The target was a Pseudomonas histidine kinase, or possibly one domain of it: MSRNNIQQLQGTEAWYSLLQDRAALLANPGAHHSVLITEARKLYSGNTIDRDELSDMLEQADGALSYAVEALLDGHESD

The starting binder was an antibody Fv: VH: QVKLVQSGAEVKKPGASVKVSCKASGYPFRSYKFAWVRQAPGQGLEWIGEILIYLGQTNYAQKFQGRATMTADTSTSTVYMELSSLRSEDTAVYYCARVHFSLAYLGVWGQGTTVTVSS VL: DIQMTQSPSSLSASVGDRVTITCQASQDIDKFLNWYQQKPGKAPKLLIYYAELLQSGVPSRFSGSGSGTDYTFTISSLQPEDIATYYCQQSYSDSYTFGGGTKVEIK

Predicted starting complex, target first:
Amino acid sequence: MSRNNIQQLQGTEAWYSLLQDRAALLANPGAHHSVLITEARKLYSGNTIDRDELSDMLEQADGALSYAVEALLDGHESD
Amino acid sequence: QVKLVQSGAEVKKPGASVKVSCKASGYPFRSYKFAWVRQAPGQGLEWIGEILIYLGQTNYAQKFQGRATMTADTSTSTVYMELSSLRSEDTAVYYCARVHFSLAYLGVWGQGTTVTVSS
Amino acid sequence: DIQMTQSPSSLSASVGDRVTITCQASQDIDKFLNWYQQKPGKAPKLLIYYAELLQSGVPSRFSGSGSGTDYTFTISSLQPEDIATYYCQQSYSDSYTFGGGTKVEIK
């Protein structure tokens, strides 16, 4: 299997695919956010992205969390 | 732009309780964690605990277990911290702060609430 | 709890000087280390998070570095408005702890 080669060549693309995975995000916003943070940190530690790119990705992950929590809570009955 | 506005100064006697409020303005509120940090006169910063709003989950420093209680009211975007069995060493400025969910940095701070405990 | 040893407790330096503050954690904290500035009578302000990332709006003369147990905060060219107390804070464990602070003065 060439799985390792594909992941190395598409690391940043894979991360943005995770960011855009609405189903996974809405299923468990906190858990999915933690995956986004962990994977961004891996890309940074592996020198695939620089510190500015890491900062931008962390902000995007925060935005996804906010959006998902608001979407789920708006679907619940409230007073 | 998120702003945190805290309730006013409190003067209490030993043995009493105090409840400090922290109102968040700016959207969204429910997806964040909020922490309380205090600072005694001339001293450093001391973390008391945090609350994750949408789950209602709390986590307290061991020193404050059993004395500190954190709650939130999502309809008013307000976080509360109540400290019971007050002693003179609880005299401090109490800050609320918004906490990043995974990296746990305190990115936005309230102005502080002075609590004075005197006999 | 993870103990944070911050050094020095105070320092005095001239405008334009490079200022260095260190924090040592009692265990590896994997870059979960944040730096705050507190001016007299004011709430703390986040400057640096995750050891080396600048918060939005923070001047580039502020920087951080480090890994494992040893972390460094640097002001490359001290300005008069940098008079403050600086704190590190670990966010690795469930019970966050702050360093003791470093008071920075001019002269």

The site lay on the target's helices, where nonpolar residues such as I37, L54, L58, L65 and V69 were interspersed with basic R41 and R51 and acidic D62, E70 and D74. Binder residues carry H: for the heavy chain or L: for the light chain, target residues have no prefix, and numbering is sequential along each chain. Every structure and binding outcome here was computed, and none was measured. The starting design, which could not be placed reliably on the target, served as the first running best.

## Variant 1

L:F32L exchanged an aromatic ring in CDR-L1 for a smaller aliphatic side chain. Without a reliable starting pose, the phenylalanine's contacts were unknown. The edit was predicted to boost binding, and the variant became the running best. The leucine lay against R41 in a now well-defined complex, although that contact alone did not explain the gain.

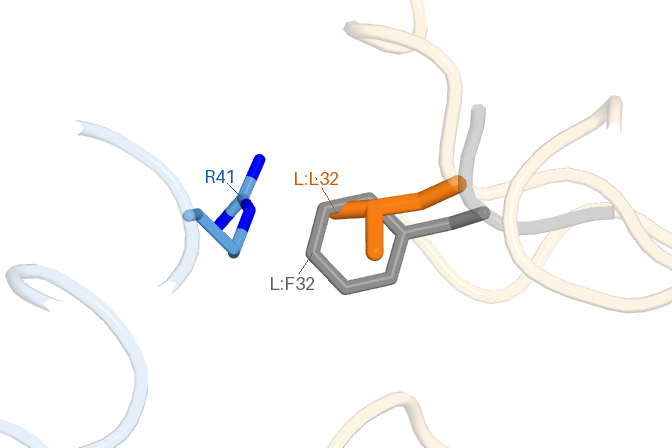
L:F32L beside R41, with the old side chain in gray, the new one in orange and the target in blue. Throughout, dashed lines are the polar contacts of just the one model drawn; only those that persist from model to model count as bonds in the text.

## Variant 2

L:Y50K replaced a CDR-L2 tyrosine that hydrogen-bonded to R41 and rested against R41, Y44 and L54. Predicted binding diminished sharply, and the edit was dropped. No dependable pose remained. Lysine probably failed to replace the ring's broad surface, and it would also have brought a positive charge close to R41.

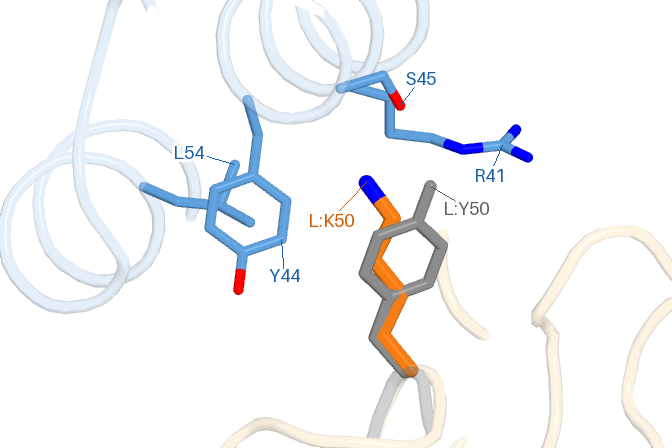
L:Y50K laid onto the earlier pose, near R41, Y44 and L54.

## Variant 3

Next came H:S31T + H:F101Y + H:S102Y. In CDR-H1, H:S31 hydrogen-bonded to S66 and touched V69. In CDR-H3, H:F101 contacted H33 and L65, while H:S102 sat against L58 and hydrogen-bonded to its backbone and to D62.

The combination was predicted to diminish binding greatly and was discarded. Its placement on the target became uncertain. Crowding by a tyrosine in the serine's place was a plausible cause, but the edits could not be separated.

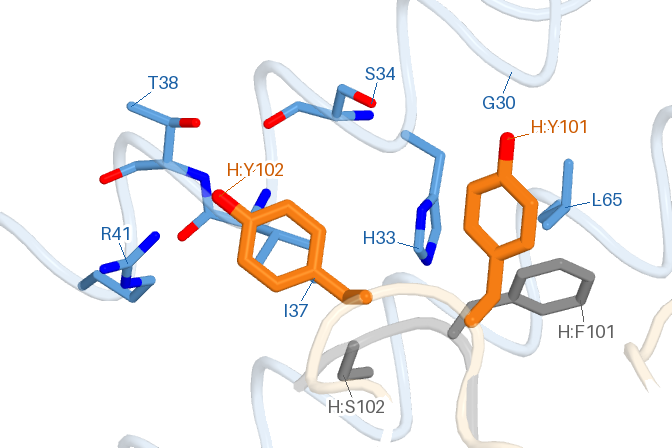
H:S102Y and H:F101Y overlaid on the earlier pose, with H33, I37, R41 and L65.

## Variant 4

H:L103G + L:Y50D + L:L53N altered neighboring parts of the interface. H:L103 had touched R41 and L58, L:Y50 had covered R41, Y44 and L54, and L:L53 had met R51 and L54.

A large drop in predicted binding left the running best unchanged, and the variant had no trustworthy pose. All three edits removed nonpolar surface, a loss that any attraction between the aspartate and R41 apparently could not offset.

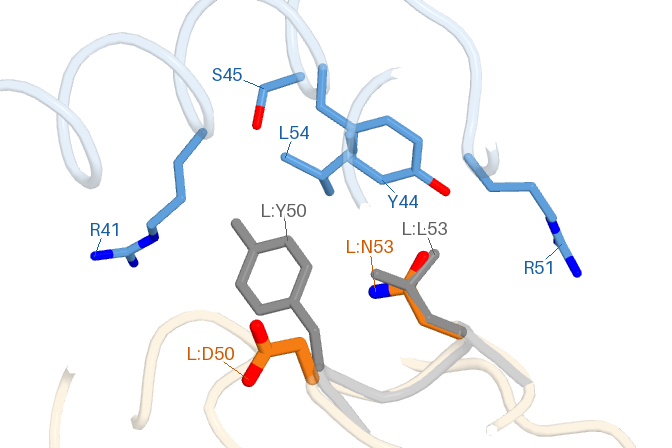
L:Y50D and L:L53N on the earlier pose, facing R41, Y44, R51 and L54.

## Variant 5

H:F101H + H:S102H + L:E52W changed the phenylalanine beside H33 and L65, the serine beside L58 and D62, and a CDR-L2 glutamate. L:E52 hydrogen-bonded to Y44 and, through its own backbone, to R51.

These edits were predicted to diminish binding severely and were not kept. The complex could no longer be modelled with confidence. Rings at H:102 and L:52 may have disrupted closely fitted polar contacts, though neither was tested alone.

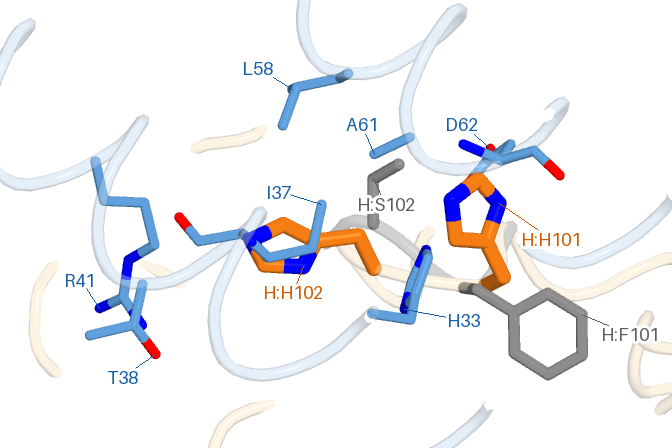
H:S102H and H:F101H superposed on the earlier pose, near H33, I37, L58 and D62.

## Variant 6

H:S31T + H:F101H + H:L103M replaced the residues touching S66 and V69, H33 and L65, and R41 and L58, respectively. Predicted binding was essentially unchanged, so the running best stood.

Threonine preserved the serine's contacts, methionine preserved the leucine's, and histidine kept L65 but not H33. Elsewhere, H:H100 gained a hydrogen bond to D62 and L:Y50 lost its bond to R41. Since H:S31T and H:F101H were tolerated here, the other edits in variants 3 and 5, including the bulky residues at H:102, became the likelier causes of those losses.

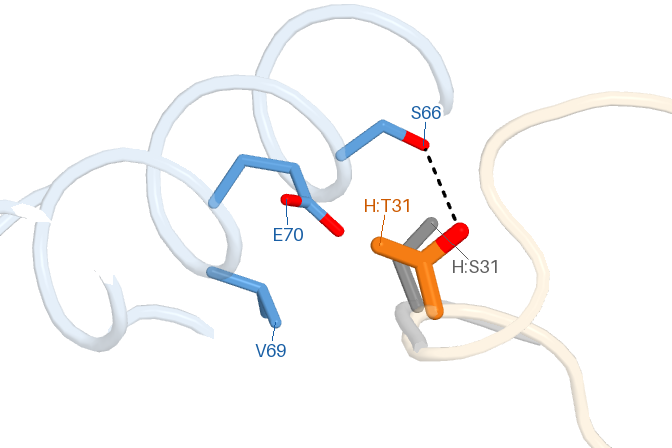
H:S31T alongside S66, V69 and E70.

## Variant 7

H:H100M replaced a CDR-H3 histidine that only grazed D62. This edit was predicted to boost binding and was carried forward. Methionine made equally little contact with D62, and H:F101 lost touch with H33. The contacts offered no explanation, although a change in how the loop sat was possible.

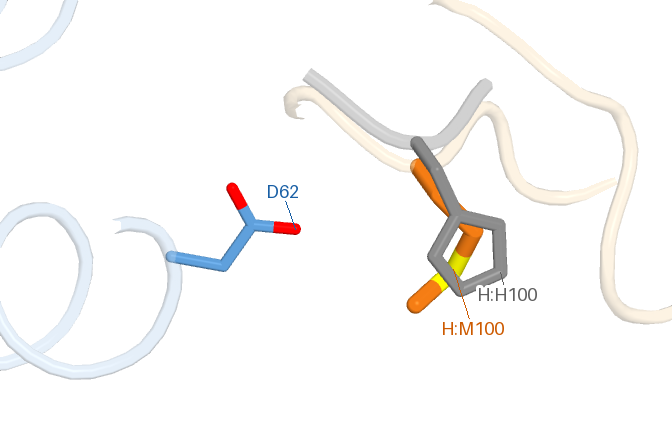
H:H100M next to D62.

## Variant 8

L:L32F restored the original phenylalanine in place of a leucine that now just brushed R41. The reversion was predicted to diminish binding, and leucine stayed. The ring made fuller contact with R41, so more contact at this position did not by itself make a better design.

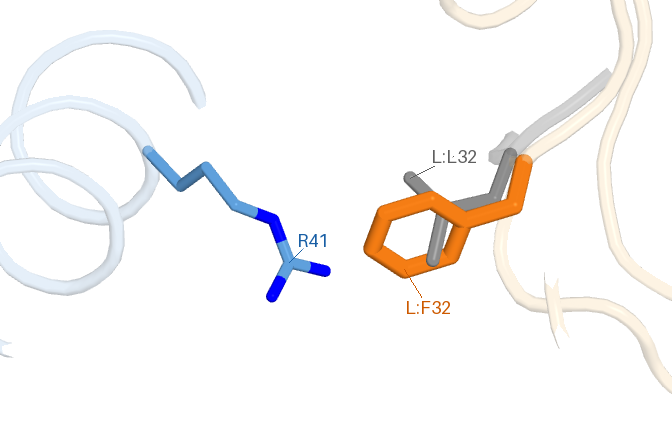
L:L32F beside R41.

## Variant 9

In H:P28S + H:F101H + H:L103T, the outgoing proline lay against S66 and E70, the phenylalanine against L65, and the leucine against R41 and L58. Together the edits were predicted to boost binding, giving a new running best.

Histidine retained the L65 contact, while serine only skimmed E70 and threonine only skimmed L58. The smaller or more polar residues may have let the heavy-chain loops settle more comfortably, but no single edit could be credited.

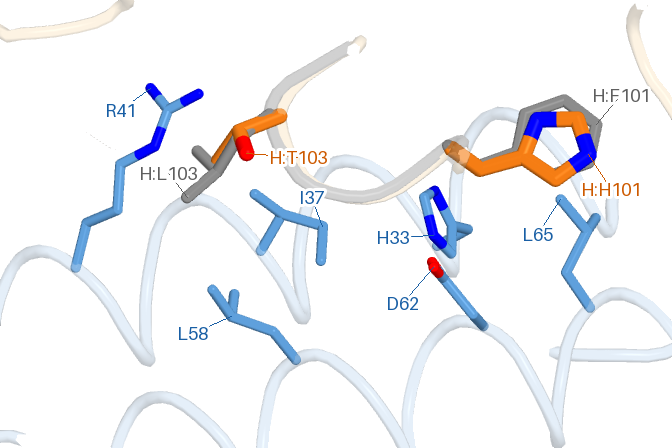
H:F101H and H:L103T among I37, R41, L58, D62 and L65.

## Variant 10

H:S31D + H:Y54D + L:Y50H + L:L53R edited both chains. H:S31 had bonded to S66 and touched V69, which H:Y54 in CDR-H2 also contacted. L:Y50 and L:L53 both lay against L54, the former also meeting R41 and Y44 and the latter R51.

Binding was predicted to diminish steeply, and the variant was set aside with no credible pose. Like charges may have contributed, since the edits put aspartates near the E70 region and an arginine beside R51. They also stripped nonpolar cover from V69 and L54.

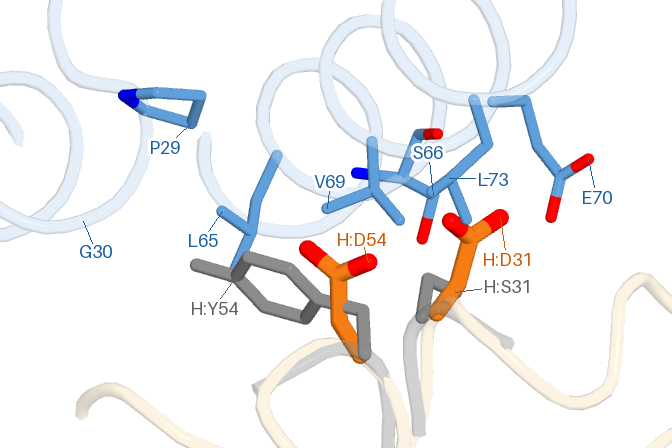
H:S31D and H:Y54D laid onto the earlier pose, near S66, V69, E70 and L73.

## Variant 11

H:S102N + L:Y50G + L:E52G enlarged one side chain and removed two. H:S102 now nestled against I37 and L58, with its backbone hydrogen-bonded to D62. L:Y50 contacted R41, Y44 and L54, and L:E52 bonded to Y44 and R51.

The set was predicted to diminish binding heavily and was rejected. No stable placement emerged. The glycines probably cost CDR-L2 both contact surface and rigidity, which left the effect of the asparagine unknown.

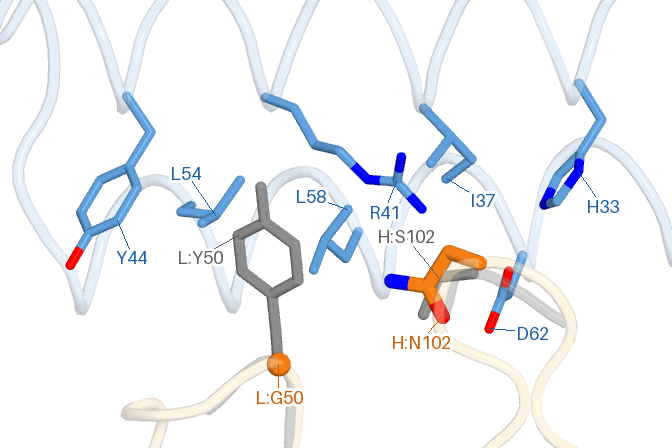
H:S102N and L:Y50G on the earlier pose, with I37, R41, Y44, L54, L58 and D62.

## Variant 12

H:S28R + H:R30V + L:Y50V changed a serine at the edge of E70, an arginine that formed salt bridges with E70 and D74 and leaned on L73, and the tyrosine over R41, Y44 and L54.

Predicted binding fell far below that of the running best, which was retained, and the pose became unreliable. An arginine two positions away apparently could not rescue the design, though the loss of the tyrosine might have been enough to explain the result.

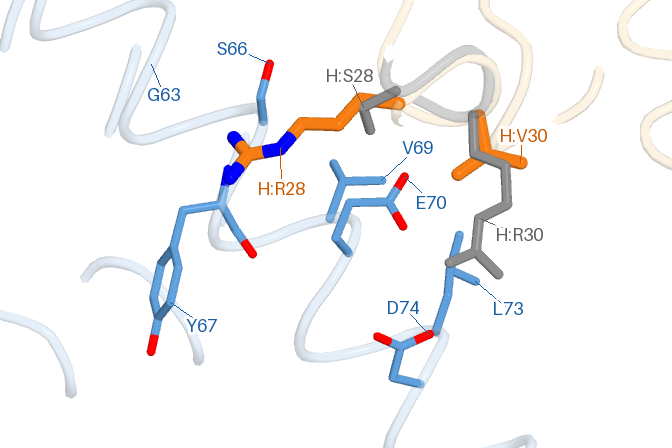
H:R30V and H:S28R overlaid on the earlier pose, by E70, L73 and D74.

## Variant 13

L:L32F was tried again, now with the edits of variant 9 present and the leucine still making only marginal contact with R41. It was predicted to leave binding about the same and was not adopted. Phenylalanine again lay against R41. The contrast with variant 8 suggested that this position's preference depended on the rest of the binder.

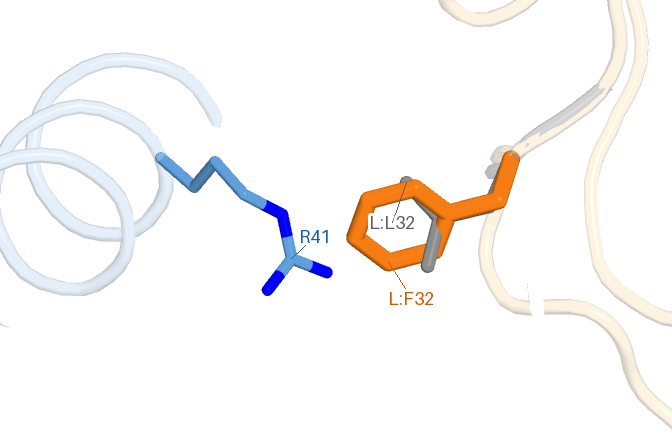
L:L32F and the neighboring R41.

## Variant 14

H:Y105A removed a CDR-H3 ring that had no persistent contact with the target. Predicted binding held level, and the running best remained. Alanine did not reach the target either, but H:S102 gained a hydrogen bond to D62. The ring seemed dispensable, and the added bond brought no evident benefit.

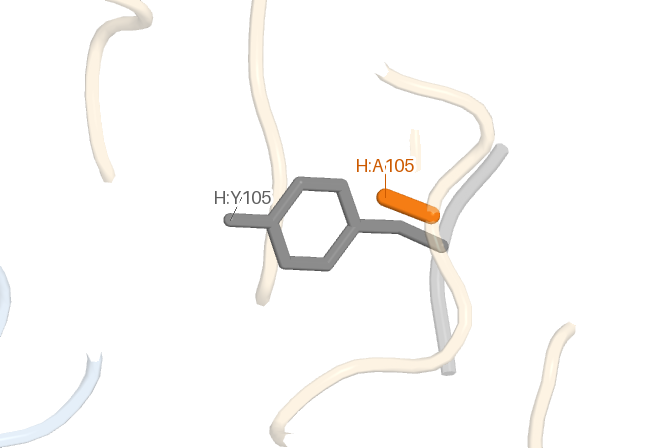
H:Y105A, with no target residue close enough to draw.

## Variant 15

H:S31Q + H:S102K + L:E52F put larger side chains at three hydrogen-bonding positions. H:S31 had bonded to S66, H:S102 to D62 while touching I37 and L58, and L:E52 to Y44 and R51.

The variant was predicted to diminish binding drastically and went no further. Its position on the target was unresolved. Lysine may have been too long for the serine's niche despite the nearby D62, and phenylalanine could not supply the glutamate's hydrogen bond to Y44.

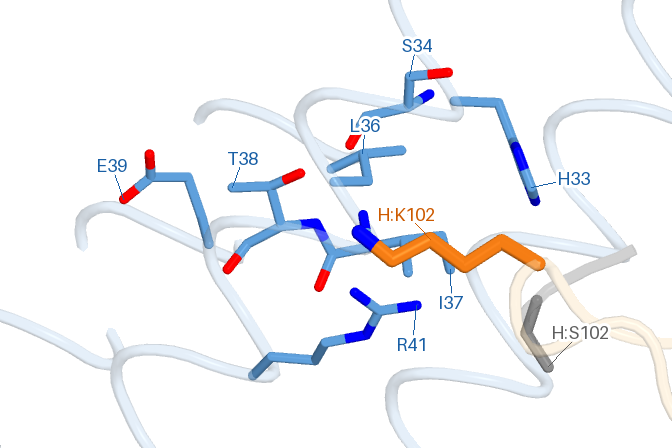
H:S102K superposed on the earlier pose, near H33, I37, T38 and R41.

## Variant 16

H:Y32M + H:Y105A + H:G107A + L:L32F combined three heavy-chain positions that made no lasting target contact with the leucine at the fringe of R41. The combination was predicted to boost binding and became the running best.

The new heavy-chain residues stayed clear of the target, L:F32 rested on R41, and H:S102 gained a hydrogen bond to D62. Because H:Y105A and L:L32F had each been neutral alone on this background, the gain probably involved H:Y32M, H:G107A or an interplay among the edits, perhaps through loop shape.

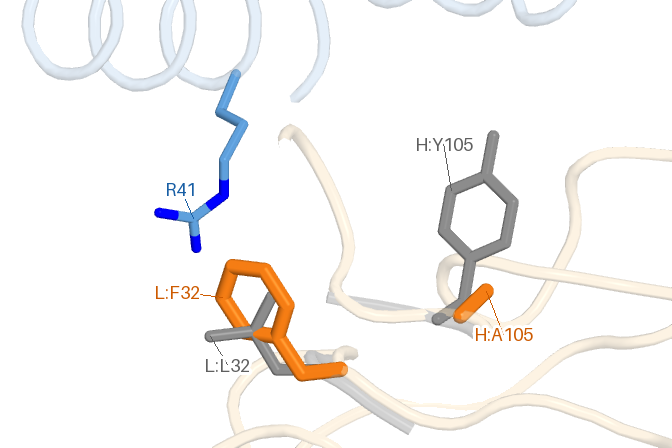
L:L32F and H:Y105A, with R41 shown from the target.

## Variant 17

L:Q55H replaced a CDR-L2 glutamine that did not consistently touch the target. It was predicted to diminish binding, so glutamine was kept. Histidine made no regular contact either, and the interface gave no clear reason for the loss.

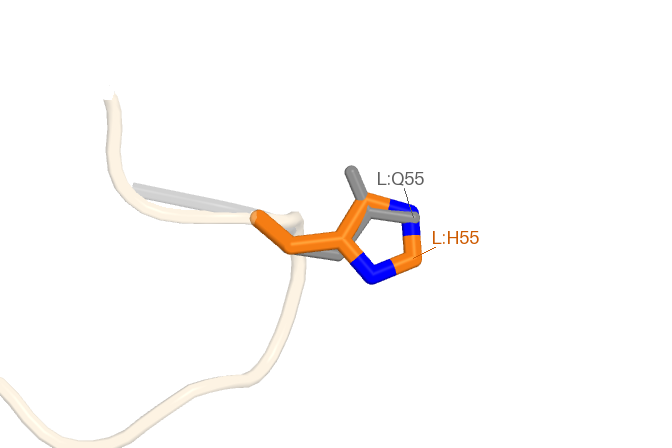
L:Q55H, with no target residue near enough to be shown.

## The resulting design

Variant 16 was the best overall, with a well-defined modelled interface and far better predicted binding than the start. It carried H:P28S + H:Y32M + H:H100M + H:F101H + H:L103T + H:Y105A + H:G107A, and its light chain had returned to the original sequence.

Its sequence was: VH: QVKLVQSGAEVKKPGASVKVSCKASGYSFRSMKFAWVRQAPGQGLEWIGEILIYLGQTNYAQKFQGRATMTADTSTSTVYMELSSLRSEDTAVYYCARVMHSTAALAVWGQGTTVTVSS VL: DIQMTQSPSSLSASVGDRVTITCQASQDIDKFLNWYQQKPGKAPKLLIYYAELLQSGVPSRFSGSGSGTDYTFTISSLQPEDIATYYCQQSYSDSYTFGGGTKVEIK

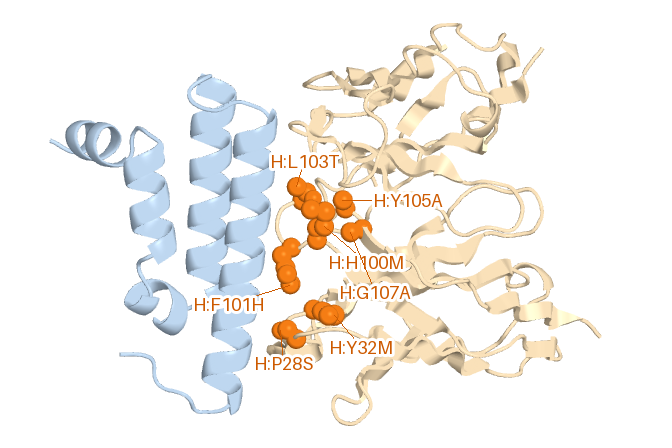
The final complex, with the target in pale blue, the binder in pale orange and side chains differing from the start as orange spheres.

## What the target wanted

Around R41, Y44, R51 and L54, the predictions favored aromatic and nonpolar cover edged with polar partners. L:Y50 lay over R41 and L54 and hydrogen-bonded to R41. Every variant replacing it fared far worse, although only lysine was tested alone. L:L53 covered R51 and L54, L:E52 bonded to Y44, L:D30 formed a salt bridge with R41, and framework L:Y49 bonded to S55. At L:32, the choice between leucine and phenylalanine depended on context.

Near I37, L58 and D62, the predictions favored a small hydrogen-bonding serine at H:102. Larger residues there appeared only in much poorer variants, always alongside other edits. H:101 could meet L65 with either phenylalanine or histidine, and H:103 did not need a large hydrophobic side chain.

At the acidic end of the site, the favored design paired H:R30 with E70 and D74, bonded H:S28 to E70, and placed H:Y54 against V69. A small hydroxyl-bearing residue at H:31, serine or threonine, suited S66.

The predictions thus favored keeping these contacts while varying nearby loop residues that touched the target little, though L:Q55H showed that such edits could also carry a cost. They argued against bulk at H:102, loss of nonpolar cover in CDR-L2, and charges placed beside like charges on the target.